# Shaping a minibinder against spermidine synthase

The surface to be covered on this flowering-plant spermidine synthase consists of a largely hydrophobic strand, a neighbouring helix and loops carrying polar and aromatic side chains. The binder is a small protein of 67 residues. All structures and changes in binding described here come from computation, not from measurement.

Target sequence: MSREAHSLKIEQIIFQGKSLYQDIMVFQSSTYGKVLVLDGVIQCTERDEFAYQEMITHLPLCSIPNPKKVLVIGGGDGGVLREVSRHASVEQIDICEIDAMVVDVSKQFFPDMAVGYEDPRVTLHIGDENYSSF

Starting binder: LVIIMARSGGALIIVVDDEGEHARKLLEIAREYLQSQRQGNSPEARRRRAELQEEAMKIYREFLREQ

Computed backbone of the complex, before any changes:
């Protein structure tokens, strides 16, 4: 789980921008790799995101035999999608992310998370109205 | 249907493979969760999202008990 940024040392700011919804920063840390920050709150680091994404994804998916359809709310960095993609029974994955900049930043700077978007079962919905079609 | 709500500081993952009452309730919570992201990441907004996650977990536990 990520911690507040004051415990990590910033070696280099790689990206800094403002979307319609939030400030977005990516920085290179000395010991945690690249770090994604939204509105000043650390969301994930390259070093430890695997443990978080695996835990939050596999607990509920493994509690249901042969899950078929998955809806992800948020998670635009793609890490949850990557972990959901490991479940072969899943036939359809929909993700609703309000902030397109988060998706773009993740694809550019966090390819090991954004690989989740390469799964053909995934449909990305930008905004908050598209999930109502479920 | 499995619902995963990712947020700053965590995500909610809900596995529901039906169209029953639990799935309807979880989808309503998911809609509120997504719409709350328009309010940004203030402490108040983050608290509201945590409340929604807890409500969803209660419904999910009820669903599991009935399986």
């Amino acid at each position: 789980m990520s911690r507040e940024a004051h415990s990590l040392k910033i070696e280099q700011i790689i990206f800094q921008g403002k979307s319609l919804y939030q400030d977005i920063m990516v920085f290179q840390s000395s010991t945690y790799g690249k770090v994604l920050v939204l509105d000043g709150v650390i969301q994930c680091t390259e070093r430890d995101e695997f443990a978080y994404q695996e835990m939050i994804t596999h607990l509920p998916l493994c509690s249901i035999p042969n899950p078929k359809k998955v809806l992800v709310i948020g998670g635009g960095d793609g890490g949850v999608l990557r972990e959901v993609s490991r479940h072969a029974s899943v036939e359809q994955i929909d993700i609703c992310e309000i902030d397109a900049m988060v998706v773009d930043v993740s694809k550019q700077f966090f390819p090991d998370m954004a690989v989740g978007y390469e799964d053909p079962r995934v449909t990305l919905h930008i905004g908050d109205e598209n999930y109502s079609s479920f | 249907l499995v619902i995963i709500m990712a947020r700053s500081g965590g995500a909610l993952i809900i596995v529901v493979d039906d169209e029953g009452e639990h799935a309807r309730k979880l989808l309503e919570i998911a809609r509120e969760y997504l719409q709350s992201q328009r309010q940004g990441n203030s402490p108040e907004a983050r608290r509201r999202r945590a409340e929604l996650q807890e409500e969803a977990m209660k419904i999910y536990r009820e669903f599991l008990r009935e399986q």

In the starting model, binder residues Val2, Ile4 and Ala6 form backbone hydrogen bonds along the target strand from Lys69 to Ile73. The binder's first helix lies against target Ile73, Ile98, Asp128 and Tyr131, and the following loop reaches target Gln22 and Asp39. Each trial mutates the best binder so far, called the incumbent, and is compared with it. Mutations carry forward only when the variant becomes the incumbent.

## The first helix and the amino terminus

Trial 1 combines Ile13→Trp, Leu27→Trp and Gln35→Arg, and predicted binding is weaker. The original residues only graze the target, and the variant has no reliably modelled position. Two bulky tryptophans may be hard to accommodate, but there are no new contacts to confirm this.

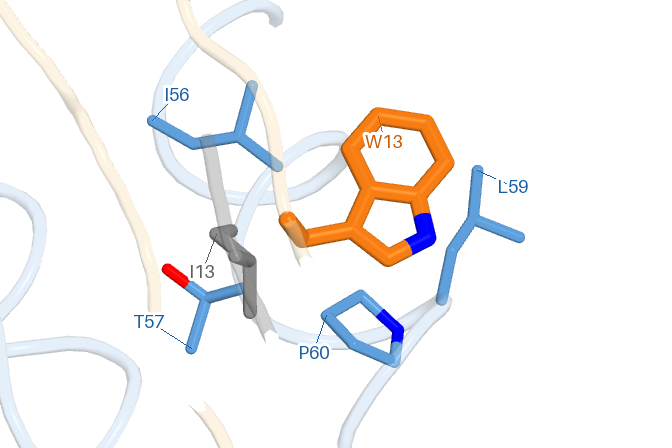
Ile13→Trp near target Ile56, Thr57 and Pro60, with the old side chain gray, the new one orange and target residues blue. These views use one predicted model apiece and draw its polar contacts as dashes; the text follows the consensus of the predictions, so the two can differ.

With Ala11→Ile, Glu32→Lys, Leu34→Glu and Gln35→Lys, trial 2 is far less likely to bind, by the model. No dependable complex emerges. Leu34→Glu is a plausible cause, though not an isolated one: this helix leucine rests against target Ile73, Cys96, Asp128 and Tyr131, where glutamate would bury a negative charge beside an aspartate.

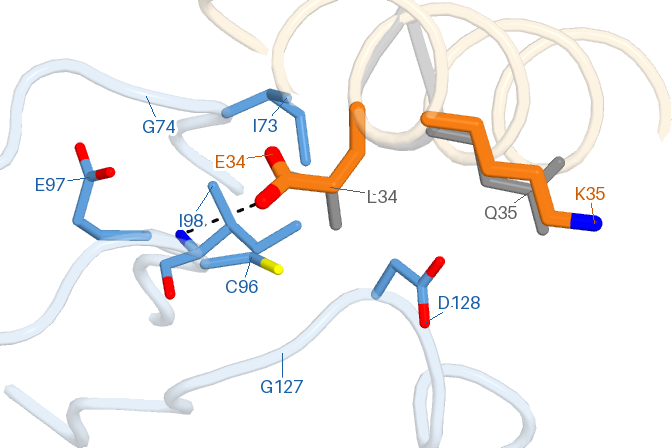
Leu34→Glu and Gln35→Lys, with target Ile73, Cys96, Ile98 and Asp128.

Trial 3 makes Val2→Ser alone and is predicted to bind more weakly. The valine, in the amino-terminal loop, nestles against target Leu61 and Val70, whereas the variant cannot be placed with confidence. A small polar serine probably covers that greasy patch poorly.

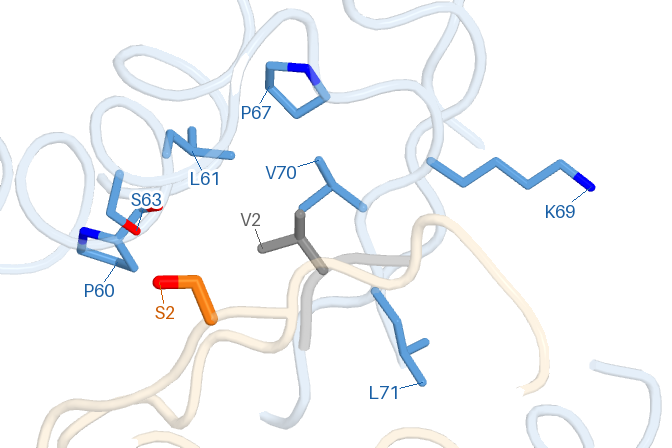
Val2→Ser laid onto the earlier pose, beside target Leu61, Val70 and Leu71.

## The loop between the helices and its neighbours

Trial 4, Asn41→Gln, is predicted to bind more tightly and becomes the incumbent. The loop asparagine hydrogen-bonds to target Gln22 and Asp39. Glutamine keeps the Gln22 bond, has a backbone hydrogen bond with Asp39 and also leans on target Leu38 and Val41. Its extra methylene apparently supplies reach without sacrificing the amide. Nearby, binder Arg38 gains contact with target Tyr21.

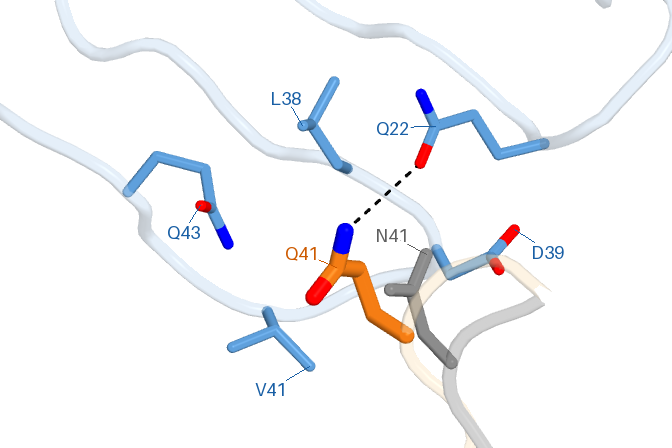
Asn41→Gln among target Gln22, Leu38, Asp39 and Val41.

At the same position, trial 5 makes Gln41→Leu and scores far below the incumbent. Leucine still meets target Leu38, Asp39 and Val41, but the hydrogen bonds to Gln22 and Asp39 disappear. This suggests that filling the space is insufficient at such a partly polar site.

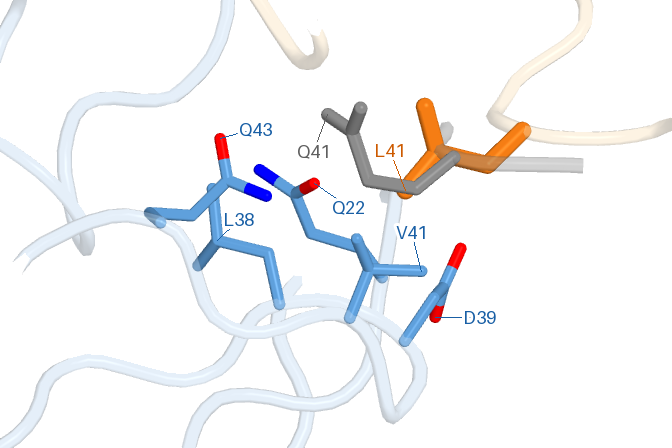
Gln41→Leu among target Gln22, Leu38, Asp39 and Val41.

Arg31→His, Gln37→Phe and Arg46→Gly give trial 6, which is expected to be a weaker binder. In the first helix, His31 gains contact with target Tyr131, but Phe37 only brushes target Ile98, where glutamine sat steadily. Binder Gln41 loses its bond to target Gln22. Glycine may also loosen the second helix, although these effects cannot be separated.

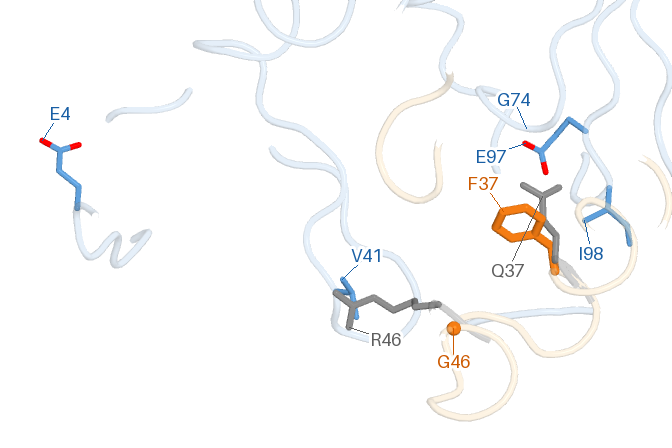
Gln37→Phe and Arg46→Gly, with target Val41, Gly74 and Ile98.

## The paired strands

In trial 7, Arg7→Ser, Asp17→Gly and Gly40→Ala make predicted binding much weaker. All lie in loops, and the variant finds no convincing placement. In the incumbent, Arg7 lies against target Tyr52, while Asp17 hydrogen-bonds to the backbone of target Lys68 and Lys69. The mutations plausibly remove anchors on either side of the binder's strand.

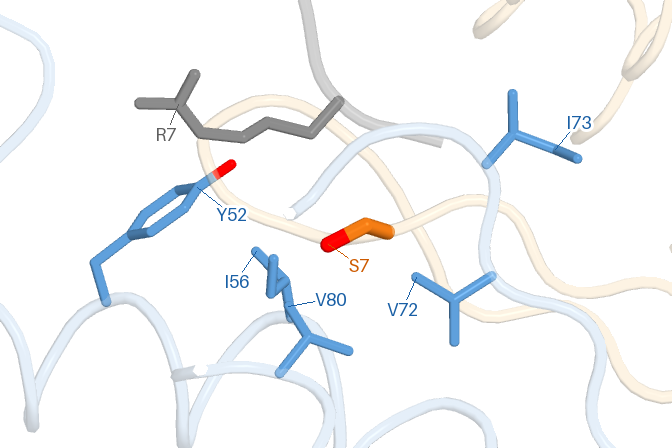
Arg7→Ser laid onto the earlier pose, near target Tyr52 and Ile56.

Trial 8, Leu12→Met, scores about level with the incumbent and is not kept. In the incumbent's model, the strand containing Leu12 pairs with the target, a role the amino terminus held at the start. Leucine meets target Ile73 through both backbone and side chain, whereas methionine lies against target Leu59 and Pro60. Binder Arg31 also gains a hydrogen bond to target Tyr131, so gains and losses may cancel.

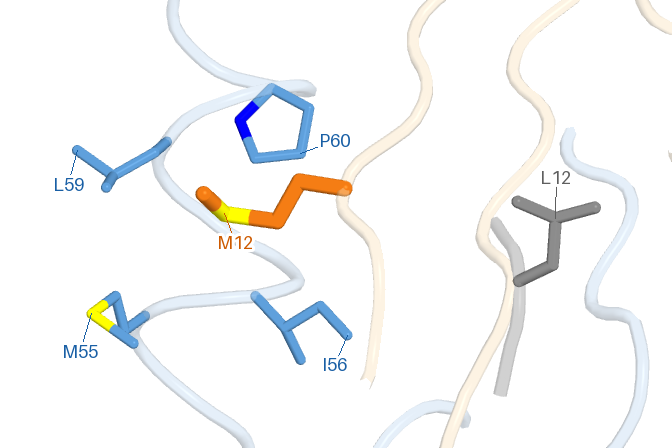
Leu12→Met near target Leu59 and Pro60, with the old binder laid onto the new pose.

Trial 9 brings together Met5→Pro, Ile14→Leu, Gln53→Phe and Tyr60→Gln, and is expected to be a stronger binder. All four carry forward. On the strand, Leu14 preserves the backbone pairing and side-chain contact with target Leu71. Binder positions 5 and 60 lose their contacts with target Pro60 and Ser63, respectively, and Phe53 makes no lasting contact. The benefit may be indirect, since binder Val2, Ile4 and Val16 now settle against target Ile64, Pro60 and Lys69, respectively.

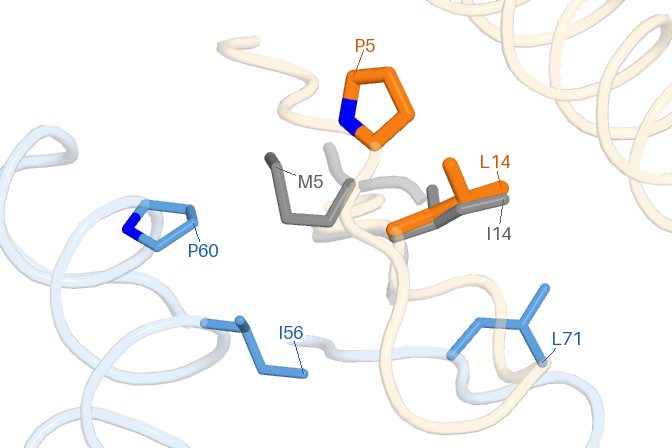
Ile14→Leu and Met5→Pro, with target Ile56, Pro60 and Leu71.

## The end of the first helix and the loops flanking the strand

Leu14→Tyr, Val15→Tyr, Gln37→Ala and Gln41→Arg leave trial 10 predicted to bind far more weakly. The binder shifts, and Arg41 leaves the glutamine's niche to form salt bridges with target Asp23 and Asp39, while approaching the like charge of target Lys18. The contacts just gained by binder Val2, Ile4 and Val16 vanish. New salt bridges, it seems, need not repay packing lost elsewhere.

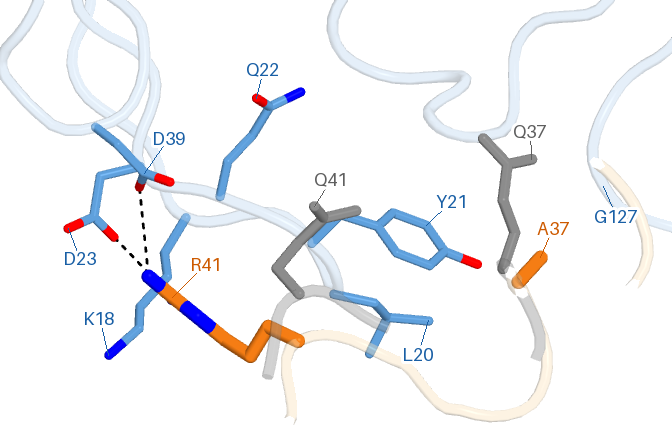
Gln41→Arg and Gln37→Ala near target Lys18, Tyr21, Asp23 and Asp39, with the old binder laid onto the new pose.

Trial 11 carries Asp17→Leu, Gln35→Ser, Gln37→Tyr and Arg38→Lys, and scores below the incumbent. On the helix, Lys38 preserves the salt bridge to target Asp128, and Tyr37 covers target Gly74 and Ile98, though Ser35 scarcely reaches Asp128. Leucine at 17 cannot reproduce aspartate's hydrogen bonds to the target backbone, a likely cost. Binder Gln41 also loses its bond to target Gln22.

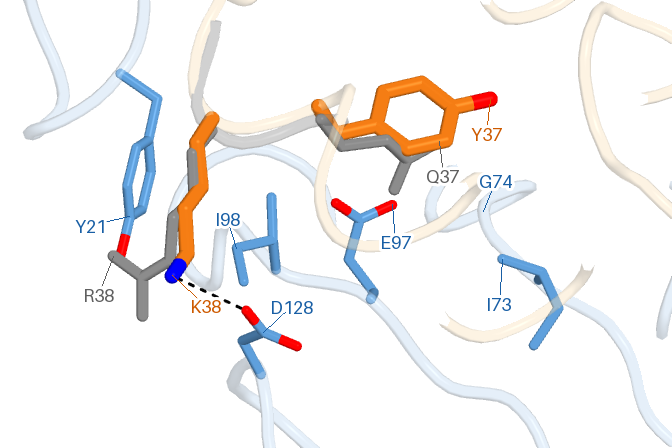
Arg38→Lys and Gln37→Tyr, with target Tyr21, Gly74, Ile98 and Asp128.

For trial 12, with Val16→Phe, Asp17→Glu and Gly40→Arg, predicted binding is much weaker. Phe16 reaches target Phe134, but Glu17 gives up the bonds to the backbone of target Lys68 and Lys69, hinting that length matters here as well as charge. Arg40 takes up a hydrogen bond to target Gln22, while binder Gln41 loses both that bond and its contact with target Leu38.

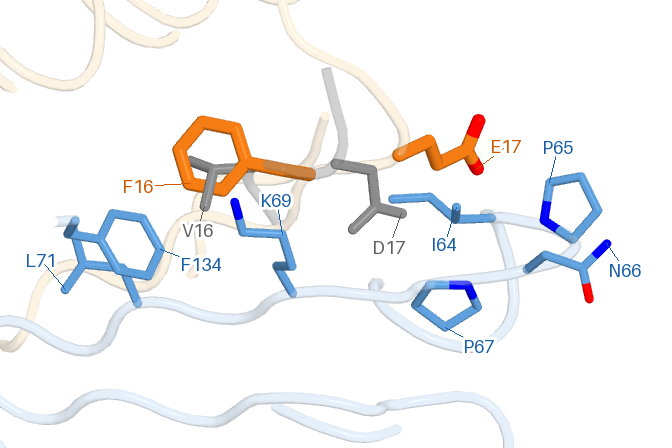
Val16→Phe and Asp17→Glu, with target Ile64, Lys69 and Phe134.

The single mutation Ala11→Met makes trial 13 less likely to bind, by the model. The loop alanine skims the target from Val72 to Gly75, whereas methionine presses against target Ile56, Gly74, Gly75 and Val80. The added contacts do not explain the decline; perhaps the larger side chain strains the entry to the binder's strand.

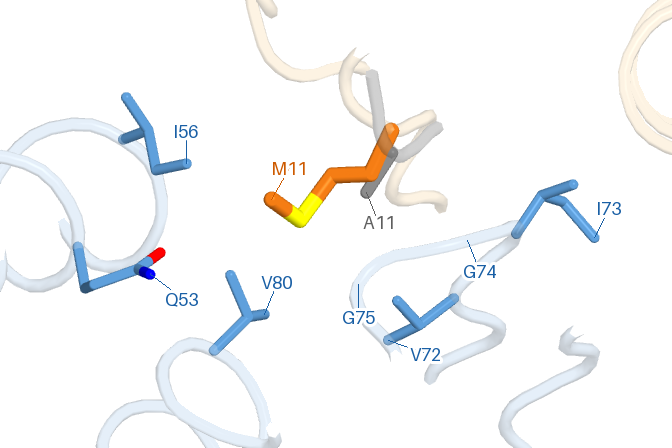
Ala11→Met among target Ile56, Gly74, Gly75 and Val80.

Trial 14 introduces Gly9→Leu, Asp17→Ser, Leu27→Ile and Arg31→Tyr, and is expected to be a much weaker binder. Leu9 gains a firmer contact with target Gln43, as does Ile27 with target Tyr131 and Phe134. However, Ser17 lets go of the target backbone, and binder Leu34 parts from target Tyr131. Suspicion again falls on the loss of Asp17, though other mutations accompany it.

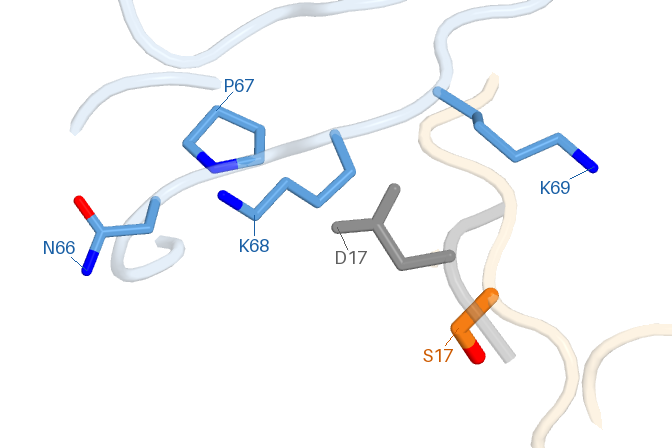
Asp17→Ser beside target Pro67, Lys68 and Lys69.

## The strand's side chains and the surrounding helices

Trial 15, comprising Leu12→Tyr, Leu27→Ser and Ala30→Tyr, scores far below the incumbent. Binder Leu12 on the strand and Ala30 on the first helix both touch target Ile73. Two tyrosines probably overcrowd this junction, but the variant yields no trustworthy complex to inspect.

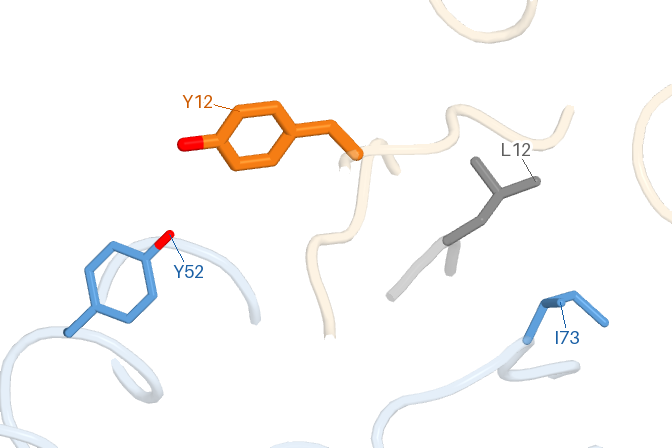
Leu12→Tyr laid onto the earlier pose, with target Tyr52 and Ile73.

With Val2→Pro, Ile3→Leu and Ile13→Val, trial 16 is predicted to bind more tightly and replaces the incumbent. Neither Pro2 nor Leu3 holds the target steadily. The binder shifts, and Val13 meets target Thr57 and Pro60 as well as Val80, the isoleucine's partner. Binder Val15, Phe53 and Met57 gain contacts with target Leu61, Ile56 and Pro60, respectively, although binder Ile4 and Leu34 lose some packing. A smaller strand residue may let the binder settle against the target helix, but its effect is not isolated.

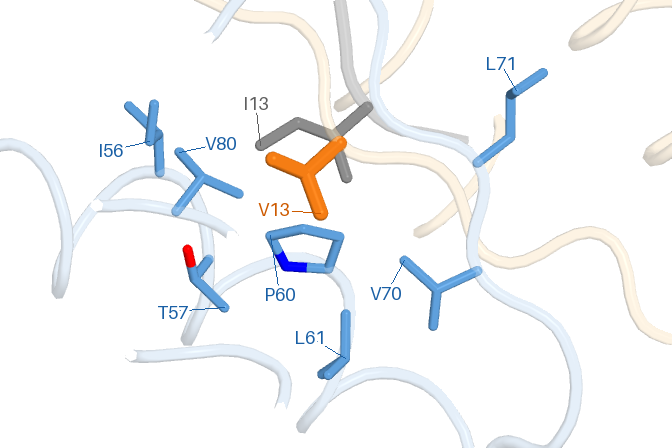
Ile13→Val among target Thr57, Pro60, Leu61 and Val80.

In trial 17, Leu14→Gln, Val15→Ala and Gln37→Ser leave predicted binding about unchanged, and the incumbent stays. Gln14 keeps the backbone pairing with target Leu71 without the leucine's packing, and Ala15 largely withdraws from target Leu61, Ile64 and Pro67. As the binder shifts, its Val13 finds target Leu61 and its Ala30 finds target Leu71 and Phe134, which may compensate.

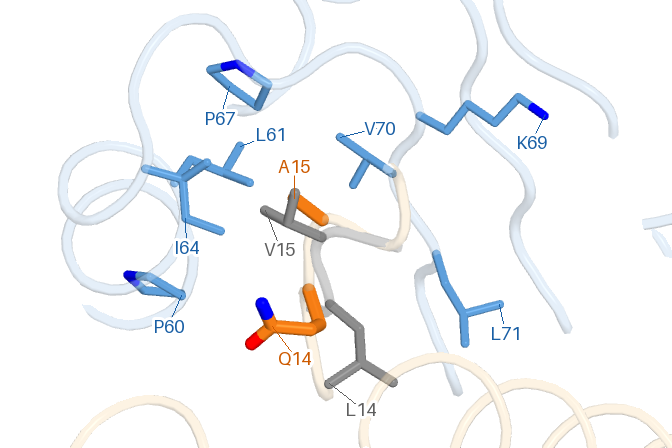
Val15→Ala and Leu14→Gln, with target Leu61, Ile64, Pro67 and Leu71.

Pro2→Trp, Leu12→Ile and Gln41→Tyr make trial 18 far less likely to bind, by the model. Trp2 finds no steady partner, and Ile12 retains the contacts with target Ile73. Tyr41 touches target Leu38, Asp39 and Gln43 but lacks glutamine's hydrogen bonds, echoing trial 5. Reduced packing by binder Val13 and Leu14 may add to the cost.

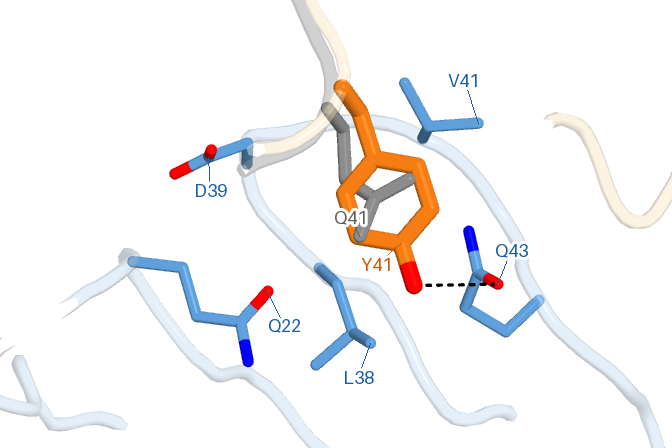
Gln41→Tyr among target Gln22, Leu38, Asp39 and Gln43.

Trial 19 combines Ile4→Glu, Gln37→Phe and Leu64→Gly, and predicted binding is stronger, so all three are kept. Phe37 spreads its ring over target Gly74 and Ile98, while Glu4 has no stable contact and Gly64 largely releases target Ser63. Binder Arg31 gains a hydrogen bond to the backbone of target Tyr131, and binder Gln67 reaches target Pro65. Gln37→Phe also appeared in trial 6, so any benefit probably depends on its surroundings. Binder Gln41 loses its bond to target Gln22 here too, suggesting that this particular bond is dispensable.

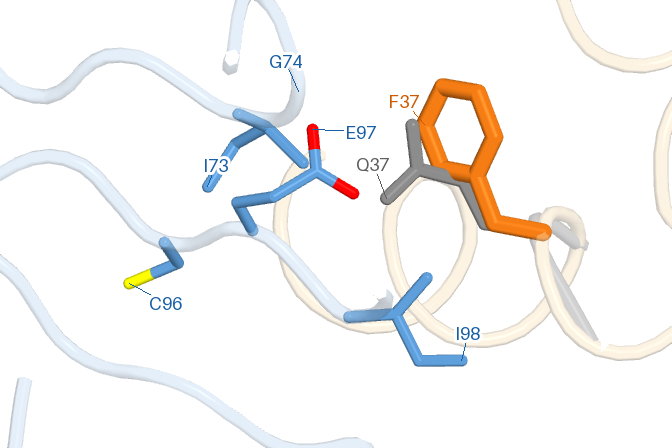
Gln37→Phe beside target Ile73, Gly74 and Ile98.

## The whole interface

The trial 19 variant is the best design overall. It is predicted to bind far more tightly than the start, and its interface is modelled with confidence. It carries Val2→Pro, Ile3→Leu, Ile4→Glu, Met5→Pro, Ile13→Val, Ile14→Leu, Gln37→Phe, Asn41→Gln, Gln53→Phe, Tyr60→Gln and Leu64→Gly.

Final binder: LPLEPARSGGALVLVVDDEGEHARKLLEIAREYLQSFRQGQSPEARRRRAELFEEAMKIQREFGREQ

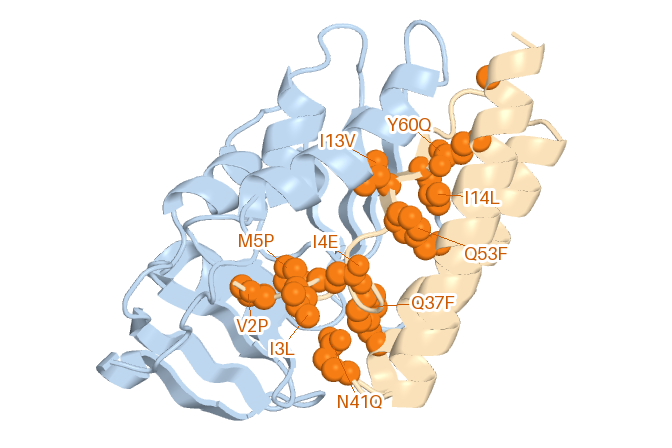
The final complex, with the target pale blue, the binder pale orange and side chains that differ from the start as orange spheres.

The predictions favor a binder whose residues 12, 14 and 16 pair through their backbones with target Ile73, Leu71 and Lys69. Modest aliphatic side chains suit this stretch, including Val13 facing the target helix, although positions 14 and 15 tolerate glutamine and alanine in one combination. Alanine is preferred to methionine at binder position 11. Asp17 appears worth keeping for its bonds to the target backbone: every variant lacking it scores lower, though none changes it alone.

Along the binder's first helix, the favored pattern is a small Ala30 and a hydrophobic Leu34 against target Ile73, a residue at 37 that covers target Ile98, and a positive charge at 38 for target Asp128. Binder position 41 has the clearest evidence, favoring glutamine, which combines packing against target Leu38 and Val41 with hydrogen bonding at target Asp39. From the second helix, the nonpolar Phe53 and Met57 cover target Ile56 and Pro60.

The predictions argue against large aromatics along the binder's strand or at position 30, and against an acid at 34, all judged from combined mutations. They also disfavor a purely hydrophobic residue at 41, and added bulk that wins new contacts while disturbing established ones.